Binding a citrate lyase holo-[acyl-carrier protein] synthase with two helices and a loop

The most distinctive residue of this site was an arginine on a target loop, which paired with neighbouring aspartates of the starting binder. The target was citrate lyase holo-[acyl-carrier protein] synthase from Bacillota, possibly a single domain of it. The 67-residue binder rested two helices against the target's N-terminal helix and spread the long loop between them over nearby strands and loops. Every structure and effect described here was computed, not measured.

Target sequence: MNNILDAKETIYLIQQRALSDPGIALLQVALNMPGGFSLYPWEQLFLEAVAQVKNCLQHDGIIIHSEEVLYTAVGPYCMLAVRADSFLVKQLMVKLEEQAPHGRLWDLDLLTSQGPVDRATLGRPPRACLVCHESAHVCRKLGHHLPTEIITAAQRIATEVRRGAC

Starting binder: MSEEEFKELKELLEILEERSSEFYEFEPFYGFGESSDDSDNADEYKQARKDLARYVELKQKLKEQEQ

The two are predicted to dock like this:
Amino acid sequence: MNNILDAKETIYLIQQRALSDPGIALLQVALNMPGGFSLYPWEQLFLEAVAQVKNCLQHDGIIIHSEEVLYTAVGPYCMLAVRADSFLVKQLMVKLEEQAPHGRLWDLDLLTSQGPVDRATLGRPPRACLVCHESAHVCRKLGHHLPTEIITAAQRIATEVRRGAC
Amino acid sequence: MSEEEFKELKELLEILEERSSEFYEFEPFYGFGESSDDSDNADEYKQARKDLARYVELKQKLKEQEQ
């Protein structure tokens, strides 16, 4: 099916349009939903992610110059254009992913005209695996867990707001 | 648009459609090439973005030729 490719093309074009201004850092709010979005309350999770990202930016005095929301074959996206130090913005987003109850299911990417600003750029460790708390990419590469184990862990995170209290 | 560019566009479409069909196999992990944070293949992420960029460029060139 080309619906996924059409979505990627649309997302790419929005990125390029926003980043034509080199002073813009483009914050991309998305979800990672192992096994597919139909297995999760993705709309509620998405709206929460957007709200918490906006609250985080506002708390640090970062002005959102534009916002665009897309609902695509690869999931919902919110594109927030900001004028702020990209390293600061990425640090805030990494912290938010780690601290929010559902943050492990959020994909908060920062793009600039110079390329992405990622965890490696900041000297930060990669995201932890949903199942075992080792590096997610190491667990994926070594095949440490069945897809069903990963989906079960993700669904638990998505539906158990009080996970830390249980 | 040259004959070579048309051939390139067709080849890119095949590559990009293959990546899209693999989406469901990689969904349990973060790795469909959209985020550098989750890529254990930084080169694969860069190649996926390069392929997509070139595909978009050639599509736009074709669209302009048809006007």

Trial 1. The binder changes were S20N in the first helix, and G33P and D38N in the loop. S20 had touched target I4, G33 had no steady partner, and D38 paired with target R127 while lying close to the acidic D107. Carrying these changes, the binder was predicted to attach more firmly, and it became the current lead. N20 added a hydrogen bond to target K8, and N38 bonded to target N32, D107 and R127. An amide probably suited this mixture of charges better than an acid, though the changes were not separated.

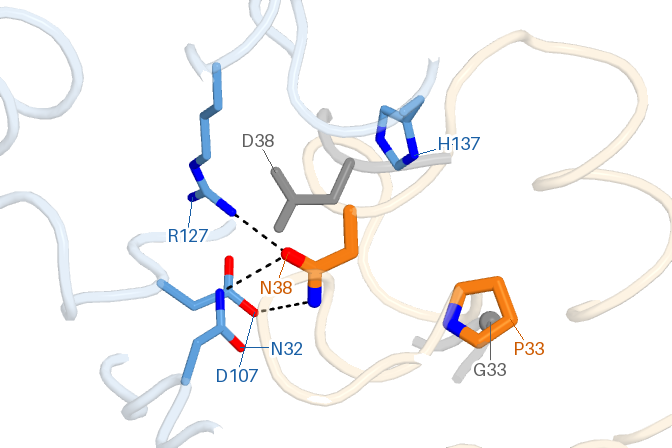
D38N and G33P with target N32, D107, R127 and H137, with old side chains gray, new ones orange and target residues blue. The close-ups each come from a single predicted structure, whose polar contacts are dashed; some don't hold up in repeat predictions, and the text doesn't count them.

Trial 2. P28E and S39F altered the loop, where P28 had rested on target P34 and the backbone of S39 bonded to target H137. Their predicted effect was to strengthen binding, and both were kept. Neither new side chain made much contact, but the pose shifted: binder G31 formed a backbone hydrogen bond with target M33, and binder Y24 reached target V74. The benefit was probably indirect.

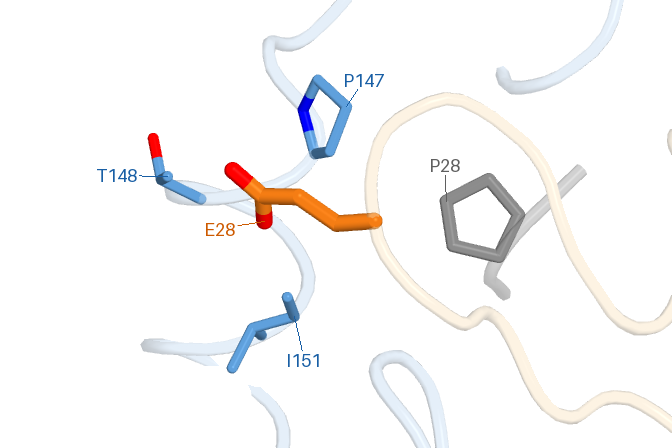
P28E with target P147, T148 and I151, the old binder laid onto the new pose.

Trial 3. N20D and E22K lay in the first helix, and S36A in the loop. The old side chains had hydrogen-bonded to target K8, H137 and D118, respectively. Predicted affinity was similar to that of the current lead, which stayed. D20 made a salt bridge with target K8, K22 had no steady partner, and A36 still sat against target P116 and D118. The lost bonds were either minor or offset.

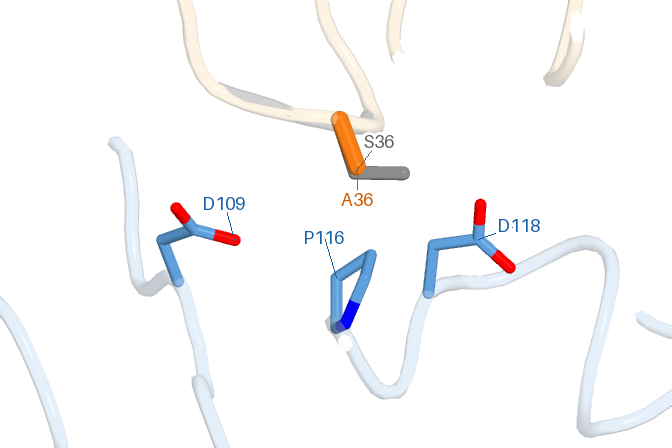
S36A with target D109, P116 and D118.

Trial 4. Next came E28G, Y30F and S35V in the loop. E28 had no steady contact, Y30 lay against target R140 and I150, and S35 hydrogen-bonded to target D107. With these changes, the binder appeared to bind less tightly in the model, and they were dropped. The pose moved, F30 lost its hold, and the backbone bond from binder G31 disappeared. Valine also could not replace serine as a donor to an aspartate, which may have contributed.

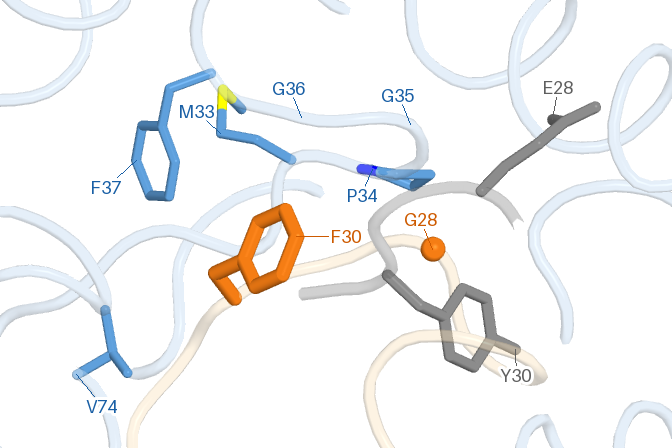
Y30F and E28G with target M33, G35, G36 and F37, the old binder laid onto the new pose.

Trial 5. F32L and E34D shortened two loop residues. F32 had covered target N32, P34 and R140, while E34 paired with target K8. Checked in silico, the pair looked like a wash and was not kept. L32 only grazed the surface, but D34 preserved the salt bridge. Apparently the ring was dispensable and a shorter acid could still reach the lysine.

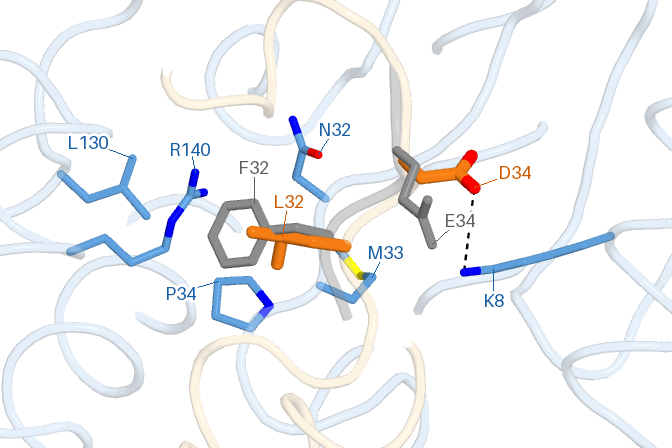
F32L and E34D with target K8, N32, P34 and R140.

Trial 6. The loop received E25F, S36A and D40E. E25 had touched target I4, S36 bonded to target D118, and D40 lay against target H137 and V138 while bonding to S135. This binder was predicted to attach more firmly and became the current lead. F25 had no steady contact, A36 stayed on target P116 and D118, and the longer E40 reached target K141. Binder Y30 also gained contact with target G75. Either that seating or the new salt bridge could have helped, but no change was isolated.

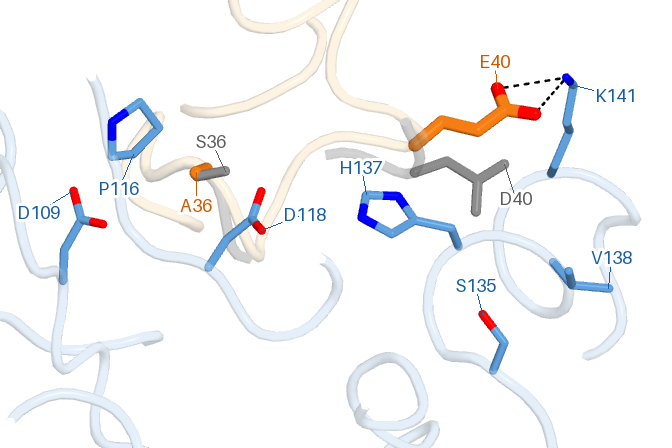
D40E and S36A with target P116, D118, H137 and K141.

Trial 7. E34Q and E40Q replaced the loop acids that paired with target K8 and K141, while Y55K replaced a second-helix residue that grazed target L5. Together they greatly weakened predicted binding and were discarded. The glutamines still touched target K8 and H137, but without salt bridges, and binder N20 lost its bond to K8 too. Lost charge pairing was a plausible cause, perhaps compounded by adding a lysine near the same target helix.

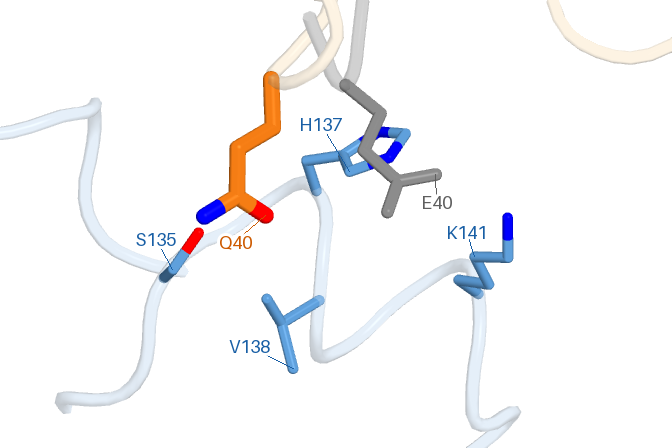
E40Q with target S135, H137, V138 and K141.

Trial 8. This trial combined Y30F, E34G and N38S. In the current lead, Y30 nestled among target M33, F37, V74 and G75, hydrogen-bonding to the backbones of L31 and G36. E34 paired with target K8, and N38 bonded to target N32, R127 and H137. Predicted affinity was far lower, so the lead stood. The pose shifted and all three replacements made only glancing contact. Removing several polar anchors at once probably unseated the loop.

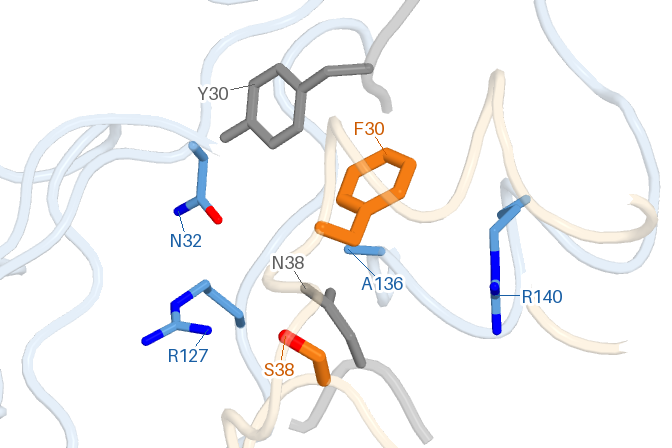
Y30F and N38S with target N32, R127, A136 and R140, the old binder laid onto the new pose.

Trial 9. G31S, A36L and F39L all fell in the loop. G31 had bonded backbone to backbone with target M33, A36 sat on target P116 and D118, and F39 brushed target H137. With these changes, the modelled binder appeared to bind far less tightly, and none was kept. The leucines made much the same contacts, and S31 engaged target N32, M33 and F37. However, the pose shifted and binder Y30 lost target M33, G36 and F37. A side chain at 31 may have displaced its neighbour.

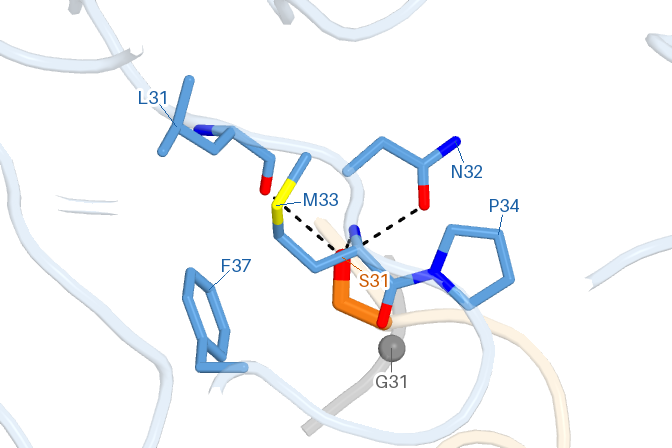
G31S with target N32, M33 and F37.

Trial 10. F32K changed the loop residue lying on target N32 and P34, and E44D changed a second-helix residue with no steady partner. In silico they made little difference, and the lead was unchanged. K32 kept contact with target N32 despite the nearby positive R140, again suggesting that the ring was optional. Binder Y30 lost its contacts with target M33 and G36, so not every part of its seating seemed essential.

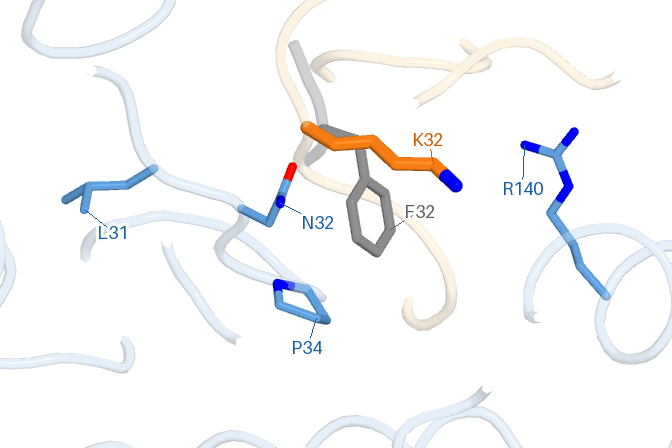
F32K with target L31, N32, P34 and R140.

Trial 11. The changes were E40K in the loop and Y45E in the second helix. E40 had paired with target K141, and Y45 leaned on target P116. Carrying both, the binder was expected to attach about as firmly, and they were not adopted. K40 still touched target H137 and E45 still touched P116, but the salt bridge was gone. That argued against the K141 pairing as the main explanation for trials 6 and 7.

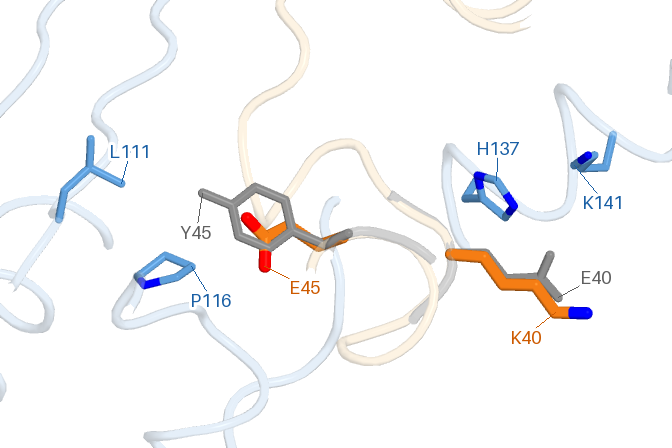
E40K and Y45E with target L111, P116, H137 and K141.

Trial 12. F29M replaced the loop ring resting on target G35, and N38D restored the starting acid in place of the amide bonded to target N32 and R127. The predicted effect was weaker binding, and the lead stayed. M29 made only fleeting contact. D38 regained the salt bridge to target R127 but lost the bond to N32 and again lay near D107. Repulsion from that acid would fit trial 1, though F29M could share the blame.

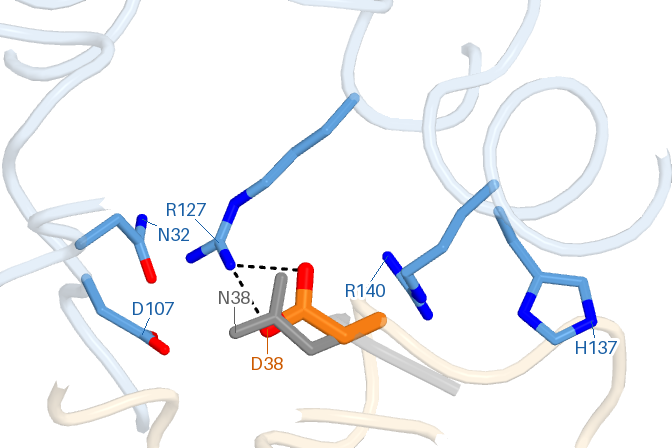
N38D with target N32, D107, R127, H137 and R140.

Trial 13. G31N and F39Q in the loop came with K59R in the second helix. G31 had bonded to target M33, F39 skimmed target H137, and K59 paired with target D6 and E9. Computed affinity fell far below the lead's, and the variant was set aside. R59 kept the salt bridges and Q39 remained marginal. N31 lost the backbone bond, the pose moved, and binder Y30 lost target G36 and G75. Suspicion again fell on replacing the glycine.

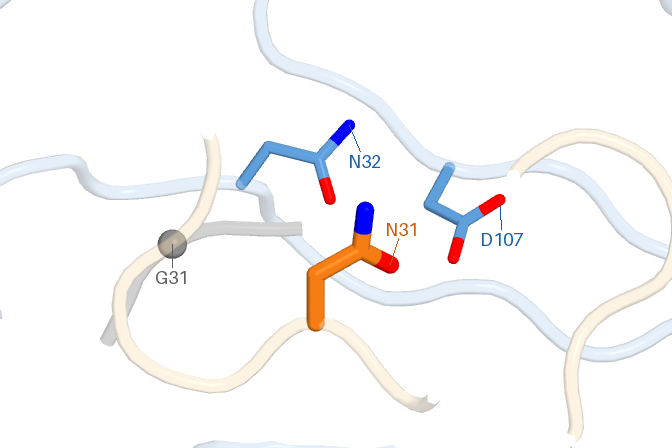
G31N with target N32 and D107, the old binder laid onto the new pose.

Trial 14. L16Y altered a first-helix contact with target L5, and F29S altered the loop contact with target G35. With this pair, binding appeared less tight in the model, so neither was kept. Y16 still met target L5, whereas S29 hardly reached G35. A flat ring can lie against the exposed backbone of a glycine, and its loss would fit both this trial and trial 12.

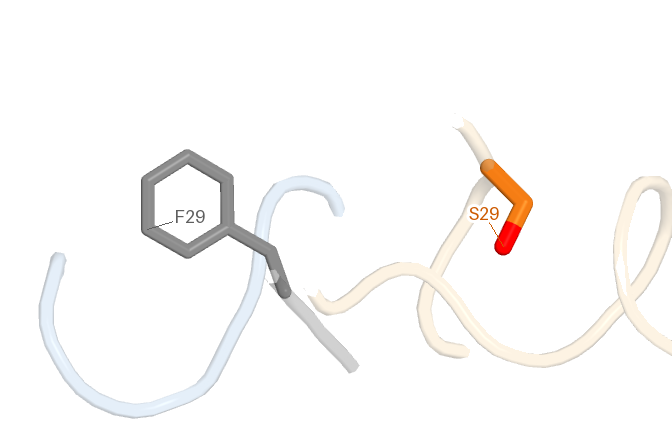
F29S, the old binder laid onto the new pose, with no target residue close enough to be drawn.

Trial 15. L13Y, E22D and Y45V all lay in the helices. L13 and E22 had grazed target L5 and R140, respectively, and Y45 touched target P116. In silico this looked like a large downgrade, and it was dropped. Y13 bonded to target N2 and pressed on L5, while D22 and V45 had no steady contacts. The pose shifted, loosening binder F29 and Y30 from the target loop around G35. The contacts did not reveal which change was responsible.

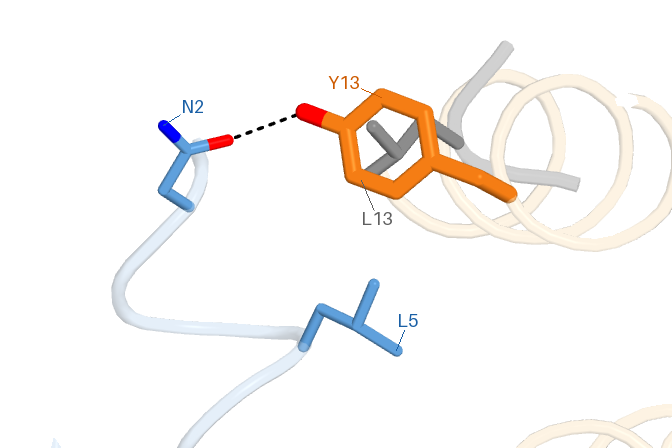
L13Y with target N2 and L5.

Trial 16. E22A in the first helix accompanied G31A and P33R in the loop. E22 had brushed target R140, G31 bonded to target M33, and P33 now sat against target L31, N32 and D107. The variant was predicted to attach less firmly and was not kept. R33 made extensive contacts, including a salt bridge to target D107. Yet neither alanine had a steady partner, and binder Y30 lost target G36, F37 and G75. Even a methyl group at 31 may have been too much.

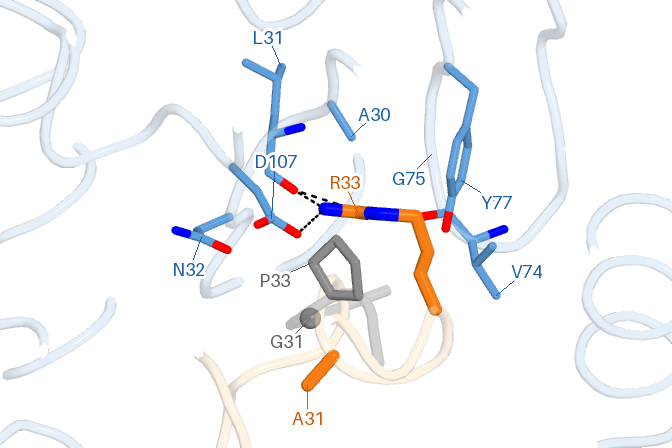
P33R and G31A with target L31, N32, V74, Y77 and D107.

Trial 17. The loop took F29M, F32V and D37M. The rings had rested on target G35, N32 and P34, and D37 formed salt bridges with target K90 and R119, despite the nearby E97 and D118. The changes sharply weakened predicted binding, leaving the lead in place. In the shifted pose, M29 lay on target P147, V32 made little contact, and M37 moved to target H137 and R140. Losing the aspartate's charge pairing probably helped release the loop.

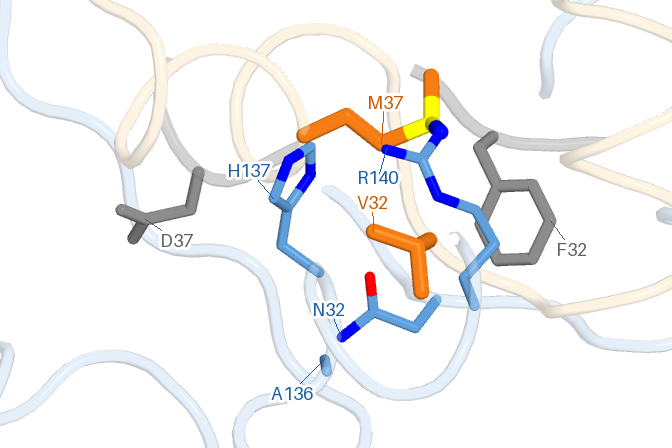
D37M and F32V with target N32, A136, H137 and R140, the old binder laid onto the new pose.

Trial 18. E17L in the first helix came with Y30E and A36M in the loop. E17 had grazed target N2, Y30 sat among target M33, F37 and V74, and A36 lay on target P116 and D118. Predicted affinity was far lower, and the changes were rejected. L17 and E30 made little contact, a glutamate being poorly suited to the tyrosine's largely nonpolar niche. M36 kept its contacts, but binder D37 lost its bond to the target R119 backbone, perhaps through crowding.

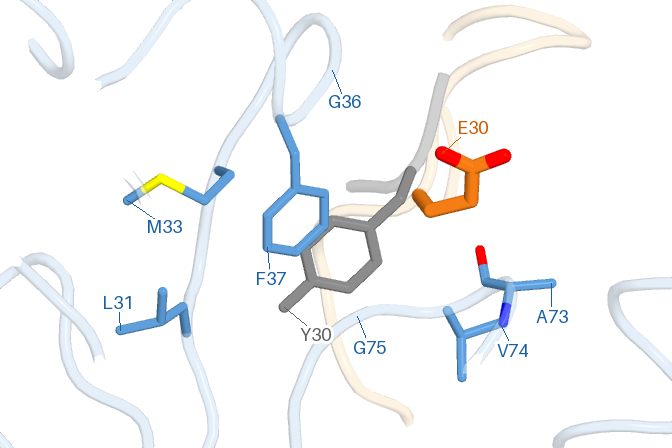
Y30E with target L31, M33, G36, F37 and V74.

The best design overall came from trial 6 and carried S20N, E25F, P28E, G33P, S36A, D38N, S39F and D40E. Its interface was confidently modelled, and it was predicted to bind far better than the start.

Final binder: MSEEEFKELKELLEILEERNSEFYFFEEFYGFPESADNFENADEYKQARKDLARYVELKQKLKEQEQ

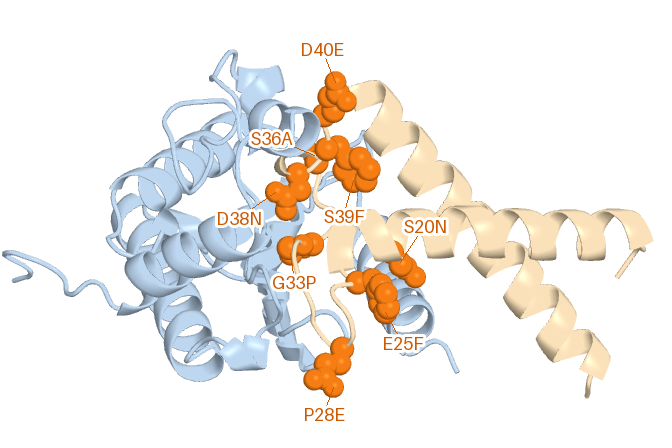
The whole final complex, with the target pale blue, the binder pale orange and side chains that differ from the start as orange spheres.

The predictions favored a binder whose loop fitted closely along target L31 to F37, although every trial combined changes, so individual preferences remain inferences. That meant an aromatic ring at binder 29, a glycine at 31, and a tyrosine at 30, with its ring among nonpolar residues and its hydroxyl available to the target backbone. Further along, they favored an acid at 34 for target K8, a serine at 35 for target D107, a small residue at 36, an aspartate at 37 for target K90 and R119, and a neutral amide at 38 between target D107 and R127.

On the helices, the favored design kept binder L16, Y24, L52, A53 and V56 against target I4, L5, Y12 and L13, with N20 bonded to target K8 and K59 paired with target D6 and E9. Binder positions 32 and 40 appeared more forgiving. The changes to avoid were a side chain at 31, bulk at 36, loss of the tyrosine at 30 or the acids at 34 and 37, and new contacts gained at the cost of the loop's fit.